# A nanobody against a bacterial conjugal transfer protein

Target, a bacterial conjugal transfer protein: MFNDWFVLLKKLSKNNYSTKDIICPECGQKNIECIFVGNSTTHIGYLPIWCRSCNKGIQISRVEIPKKVNMIEFGDLEAIKNMIPSFEHIVPK

Starting nanobody, numbered sequentially along the chain: QVQLVESGGGLVQAGGSLRLSCAASGSDILFFPMGWYRQAPGKQREVVATSGNGGRTNYADSVKGRFTISRDNDKNTVDLQMNNLKPEDTADYYCRAGISVAGSPDLDYWGQGTQVTVSS

Computed backbone of the complex, before any changes:
């Protein structure tokens, strides 16, 4: 289960984190979303990835954020709240 | 699941050079922070060099300017070029891949190590 999400992360990283046509490994729906949250000066932050349909996902912390992708600032609490739901975190075993 | 194998250690005279290589299997290291650590006899394991998932590097003060960490995501390897070696660099050298996942303890994968001995 977690390994399937990690395979999905690899696919996202190779396609500029576009979620188009990405299939959820838990429910099979094409409803994956992700957005980097971090510090725009250091480009360090975290990456939640979740399925809009089954509300499951992963969150990878302490990662470098690519310069050419959209991100939310740590301090933009309204954007974080509005764009990232509470979802069930799939974790490594 | 991630397996790490170090190579390139050996005996070298002070002032010499070695290149250590860490080959990863089981998963692609593209998104893994990676690092080289060392442990001399009777001492605690210490960080030598790290490479973040985006290529940011950091070095211990004792090796800065002499050692260079590099990664090759296509070959799934992380190397440590060690120049101007000193007897104090004698240690077992370990490769690490670590990842932080919310809701879980950090995942750390370690190699078995490769021995570097620097003779005076």
């Amino acid at each position: 289960m977690f390994n399937d999400w990690f395979v999905l992360l690899k696919k996202l990283s190779k396609n500029n984190y576009s979620t188009k046509d990405i299939i959820c490994p838990e429910c099979g729906q094409k409803n994956i979303e992700c957005i980097f949250v971090g510090n725009s000066t250091t480009h360090i932050g975290y990456l939640p990835i979740w399925c809009r349909s089954c509300n499951k996902g992963i969150q990878i912390s302490r990662v470098e954020i690519p310069k050419k992708v959209n991100m939310i600032e740590f301090g933009d609490l309204e954007a974080i709240k509005n764009m990232i739901p509470s979802f069930e975190h799939i974790v490594p075993k | 699941q991630v397996q790490l194998v170090e190579s390139g250690g050996g005996l070298v005279q002070a002032g010499g050079s070695l290149r250590l290589s860490c080959a990863a299997s089981g998963s692609d290291i593209l998104f893994f922070p990676m690092g080289w650590y060392r442990q001399a006899p009777g001492k605690q394991r210490e960080v030598v060099a790290t490479s973040g998932n985006g290529g940011r590097t950091n070095y211990a003060d004792s090796v800065k300017g002499r050692f260079t960490i590099s990664r090759d995501n296509d070959k799934n390897t992380v190397d440590l070029q060690m120049n101007n070696l000193k007897p104090e660099d004698t240690a077992d050298y370990y490769c690490r891949a670590g990842i932080s996942v919310a809701g879980s303890p950090d995942l750390d994968y370690w190699g078995q190590g490769t021995q570097v001995t620097v003779s005076s």

Every structure and binding outcome described here is a computational prediction, not a measurement.

## CDR2 and the target's strands

What does G54V do in the nanobody's CDR2, where glycine makes a backbone hydrogen bond to target E64? Predicted affinity rises, and this variant becomes the current lead. Valine keeps the bond and packs against target E64 and P66, probably by supplying nonpolar surface that glycine lacks. Elsewhere, binder L30 reaches target K14, while binder N53 loses target V63 and binder R56 loses its salt bridge to E64.

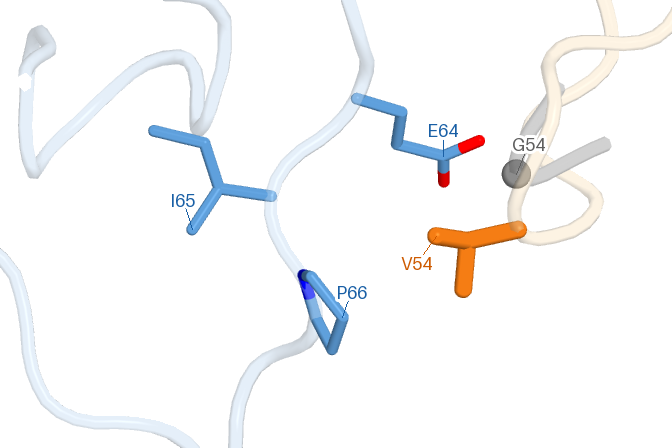
G54V beside target E64, I65 and P66, with the old side chain gray, the new one orange and target residues blue. The close-ups each come from a single predicted structure, whose polar contacts are dashed; the text counts only contacts that most of the models share.

What about I29S in CDR1 with G52M in CDR2? I29 has no steady contact, and G52 only grazes target E64. Predicted affinity holds level, so neither is kept. Methionine packs against target I44, V63 and E64, and serine brushes F6 and K10, but binder L30 loses target K14. Added contacts need not bring a net gain.

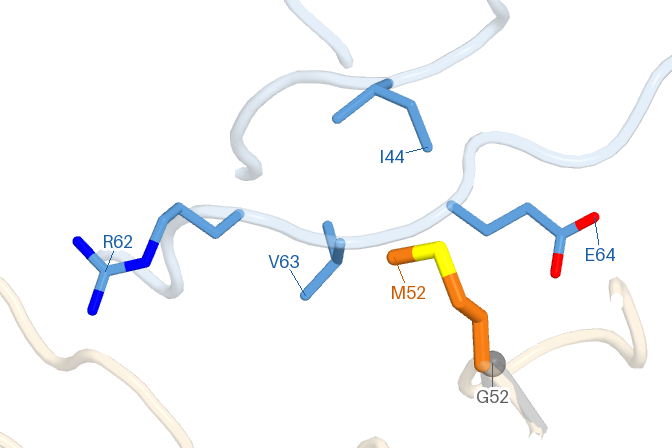
G52M near target I44, R62, V63 and E64.

## Contacts across the three loops

How do D28F, R56D and L107P fare together? D28 forms a salt bridge with target K10, R56 hydrogen-bonds to target T42 and E64, and CDR3's L107 rests on target F6 and P92. The trio is predicted to be severely damaging and is dropped. No reliable binding pose emerges. Losing a charge pair and placing an acid beside E64 are both plausible causes.

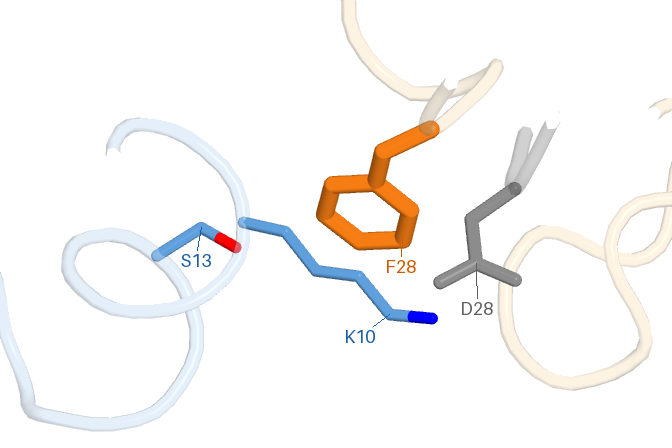
D28F near target K10 and S13.

Can CDR3 take S100W and A102Q? S100 and A102 pair backbone to backbone with target S61 and Q59, and S100 also hydrogen-bonds to target R62. Predicted affinity falls, and the current lead stands. The complex is not modelled with confidence, but larger side chains may crowd this close pairing with the target's strand.

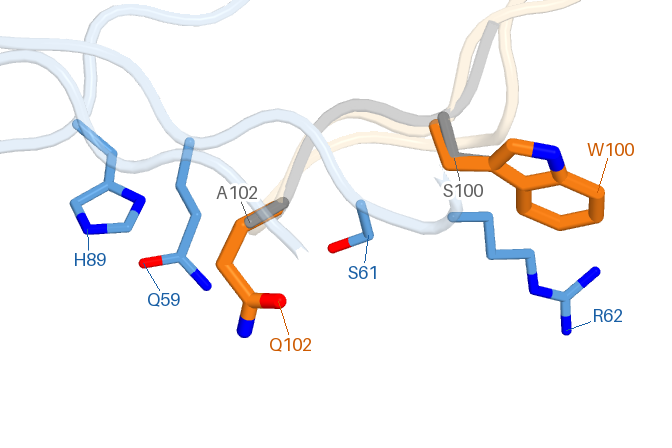
S100W and A102Q by target Q59, S61, R62 and H89.

What happens with R56G alone? The arginine bonds to target T42's backbone, packs against E64 and bonds to it through its own backbone. Predicted affinity falls sharply, so arginine stays. The pose is uncertain, yet the loss belongs to this single substitution. Glycine probably gives up useful packing and may loosen CDR2.

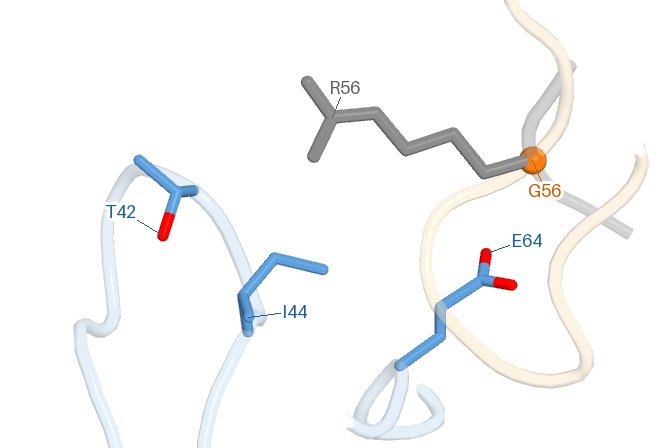
R56G laid onto the earlier pose, with target T42, I44 and E64.

And I99G with G103T, both in CDR3? I99 packs against target F6 and I60, while G103 skims target V91. The pair is predicted to be very damaging and is discarded. There is no dependable pose to inspect. Removing isoleucine could leave a hydrophobic gap, and threonine could restrict a bend that glycine allows.

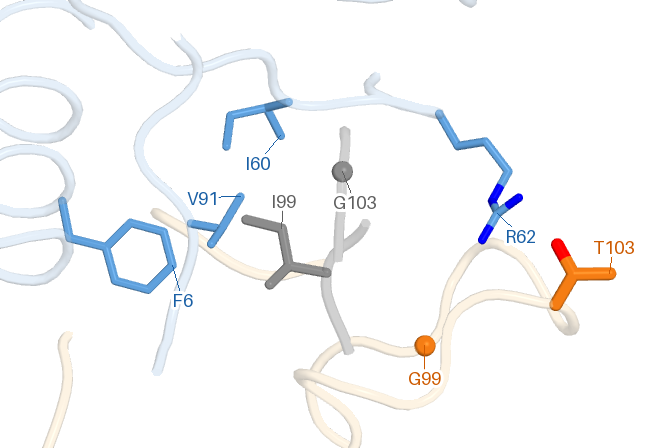
I99G and G103T laid onto the earlier pose, with target F6, I60, R62 and V91.

What follows from N53G, R56H and A102G? N53 and R56 both hydrogen-bond to and pack against target E64, and A102 pairs with target Q59. Predicted affinity falls steeply, and none is adopted. With the binding mode unresolved, one can only suspect that two new glycines loosen the loops or that histidine fits poorly.

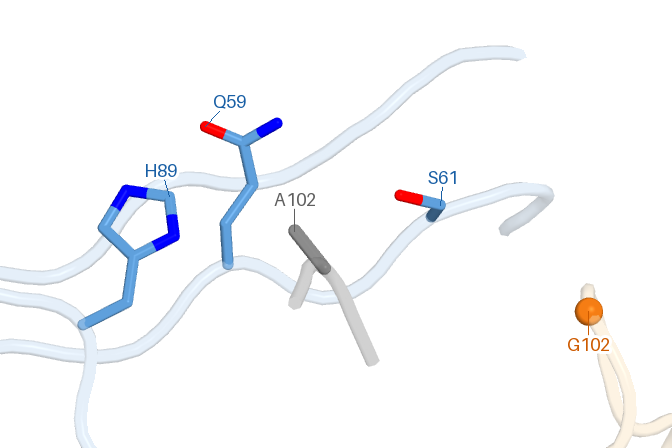
A102G laid onto the earlier pose, with target Q59, S61 and H89.

How does the nanobody respond to F32E, G52S and G55P? F32 lies against target F6, G52 lightly touches target E64, and G55 makes a backbone hydrogen bond to E64. The set is predicted to be highly damaging and is left behind. No convincing pose results. Glutamate brings charge to a nonpolar patch, and proline lacks a backbone NH and may distort CDR2.

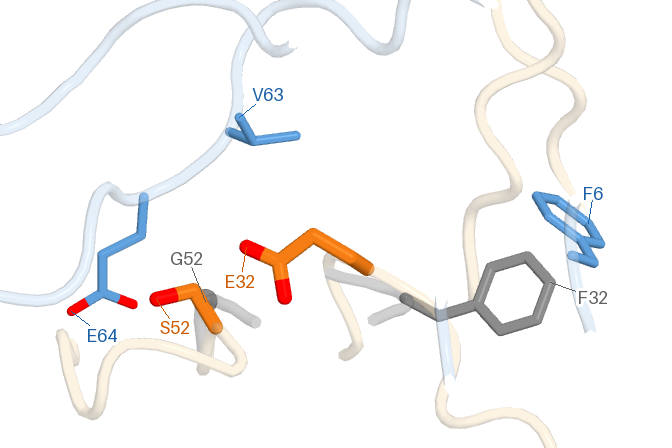
F32E and G52S laid onto the earlier pose, with target F6, V63 and E64.

What comes of D28E, V101H and G103L? D28 pairs with target K10, V101 packs against target F2 and P92, and G103 sits at the edge of target V91. Predicted affinity falls a long way, leaving the current lead in place. The pose is unreliable. Since glutamate preserves the charge, the bulkier CDR3 residues are likelier suspects, though neither is tested alone.

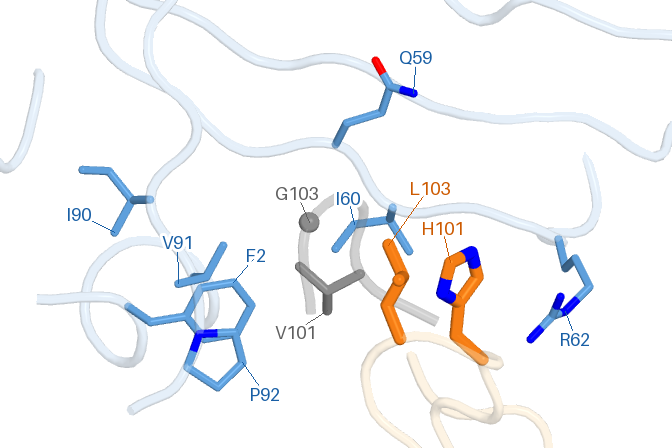
V101H and G103L laid onto the earlier pose, with target F2, Q59, I60, R62 and I90 to P92.

## Along the target strand from Q59 to E64

What does R56I do, given arginine's bonds to target T42 and E64 and its packing on E64? It is predicted to be tolerated, with no clear gain, and is not carried forward. Isoleucine loses the hydrogen bonds but still packs against E64. Set beside R56G, this suggests that a well-fitting side chain matters more here than positive charge.

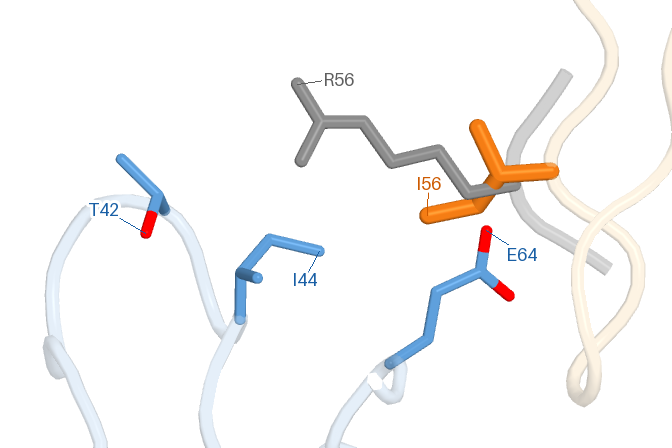
R56I near target T42, I44 and E64.

How about I99T with D106E? I99 contacts target F6 and I60, and D106 forms a salt bridge with target R62. Despite the modest chemical changes, predicted affinity falls heavily, and both are rejected. No trustworthy pose is found. Threonine's hydroxyl may suit the hydrophobic patch poorly, or the longer acid may misalign the salt bridge.

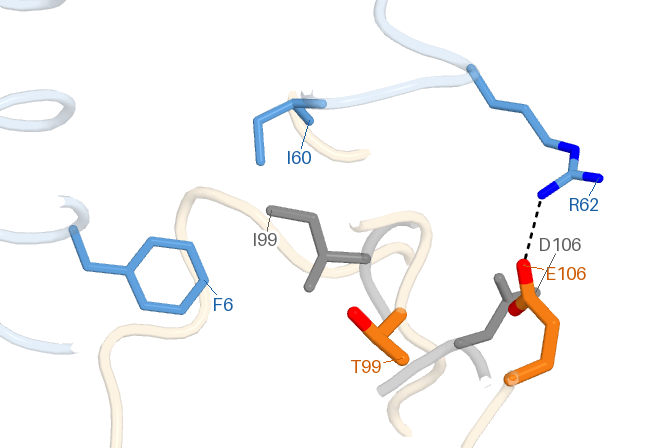
I99T and D106E by target F6, I60 and R62.

Where do V54G, A102S and S104A take the design? V54 packs against target E64 and P66, A102 pairs with target Q59, and S104 touches target V91. The combination is predicted to be damaging and is set aside. Its contacts are uncertain, but undoing the earlier G54V gain could account for at least part of the loss.

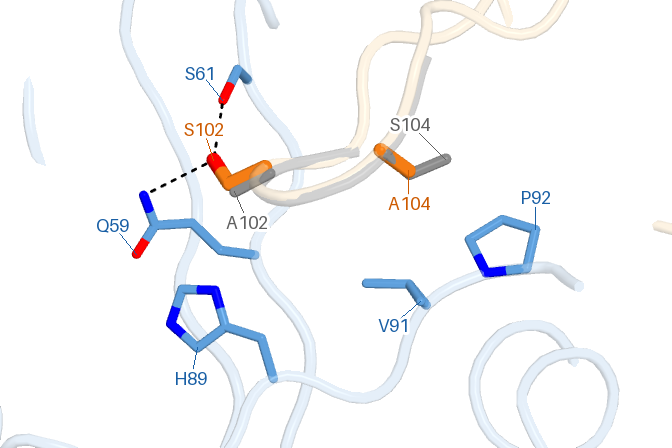
A102S and S104A by target Q59, S61, H89, V91 and P92.

What is the effect of G55E, G103T and S104R? G55 bonds through its backbone to target E64, while G103 and S104 lie by target V91. Predicted affinity falls drastically, and the current lead is unchanged. No firm pose is available to explain why. Glutamate might repel E64, and the larger residues might crowd CDR3.

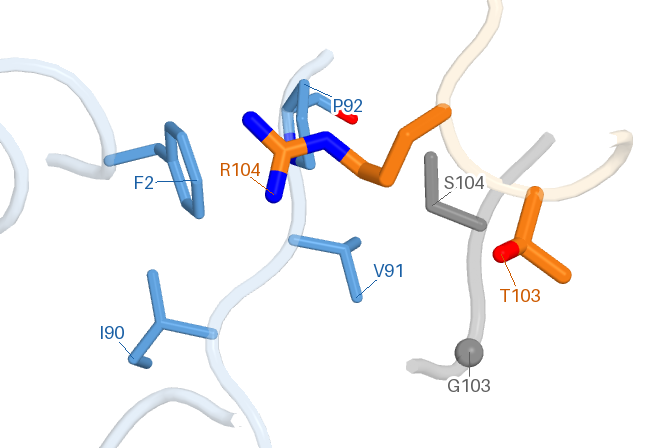
S104R and G103T laid onto the earlier pose, with target F2, I90, V91 and P92.

## CDR1 and its neighboring loops

What do P33I in CDR1 and G98E in CDR3 do, when neither original residue steadily touches the target? The pair is predicted to be advantageous, and both enter the current lead. E98 forms a salt bridge with target R62, which I33 just touches. Binder N53 regains target V63, and binder L30 loses target K14. The new charge pair is a likely contributor, although its effect is not isolated.

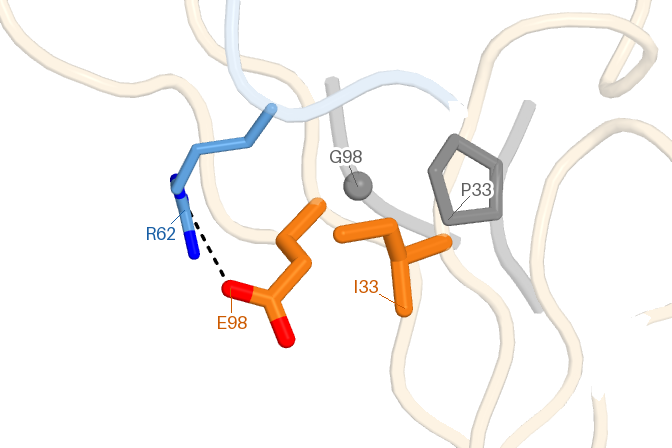
G98E and P33I beside target R62.

What happens when I29S, F32P and I99V are combined? I29 has no steady contact, F32 packs against target F6, and I99 against F6 and I60. Predicted affinity rises greatly, and all three join the current lead. S29 hydrogen-bonds to target F6's backbone and packs against F6 and V7, P32 meets target V63, and V99 retains isoleucine's partners.

Binder S27, L30 and framework N73 gain contacts with target N3, L9 and K10, respectively, while binder F31 loses target L9 and Y17, and N53 loses V63. CDR1 appears to settle differently against the target's helix. I29S brought no net gain alongside G52M, so its value may depend on its neighbors.

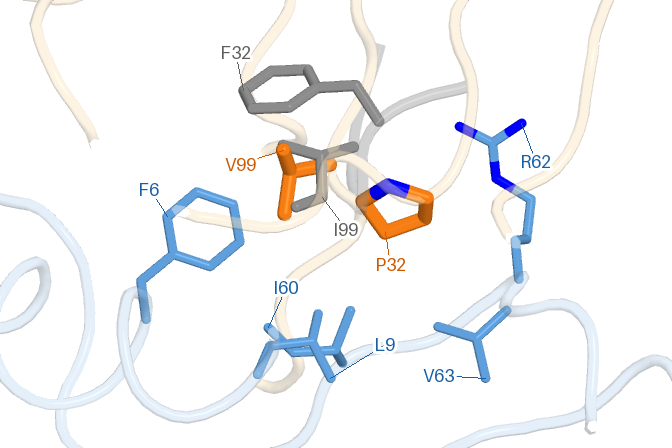
I99V and F32P by target F6, L9, I60, R62 and V63.

How do S27L, N53R and R56S perform? S27 hydrogen-bonds to target N3, N53 to target E64, and R56 to target T42 and E64, while also packing on I44 and E64. This variant is predicted to be strongly damaging and is not retained. Its pose is unresolved. Leucine cannot make serine's side-chain bond, and serine at 56 may offer too little packing.

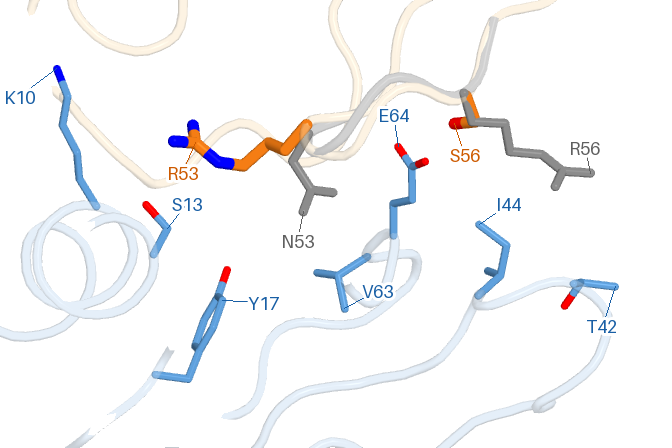
N53R and R56S laid onto the earlier pose, with target K10, S13, Y17, T42, I44, V63 and E64.

## The whole interface

The best design carries I29S, F32P, P33I, G54V, G98E and I99V. It has a confidently modelled interface and is predicted to bind far better than the starting nanobody.

Final sequence: QVQLVESGGGLVQAGGSLRLSCAASGSDSLFPIMGWYRQAPGKQREVVATSGNVGRTNYADSVKGRFTISRDNDKNTVDLQMNNLKPEDTADYYCRAEVSVAGSPDLDYWGQGTQVTVSS

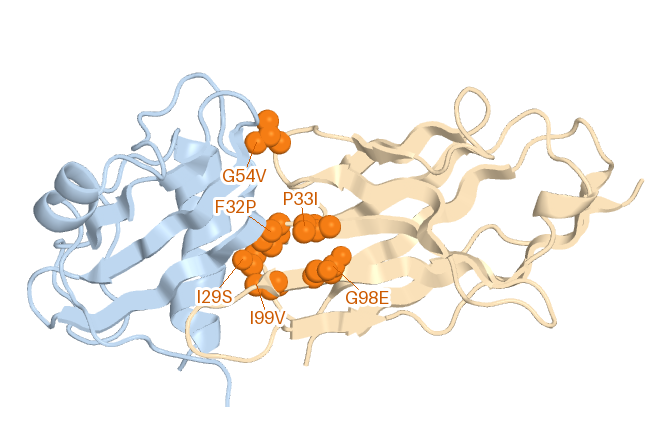
The final complex, with the target pale blue, the nanobody pale orange and substituted side chains as orange spheres.

What does this target want from a binder? The predictions favor backbone hydrogen bonds along its strand, from binder 100 and 102 to target S61 and Q59, and from binder 53 to 56 to target E64. They favor valine at binder 54 against target P66, and arginine or isoleucine at 56. Nonpolar residues at binder 31, 99 and 101 cover target F6, I60, F2 and P92. Acids at binder 98 and 106 meet target R62, and another at 28 meets K10. Serines at binder 27 and 29, in a loop with proline at 32, fit against the target's helix.

The clearest thing to avoid is glycine at binder 56. With less certainty, because these substitutions came in groups, the predictions also disfavor replacing the glycines at 55 and 103, enlarging 100 to 102, and putting glycine or a polar residue at 99.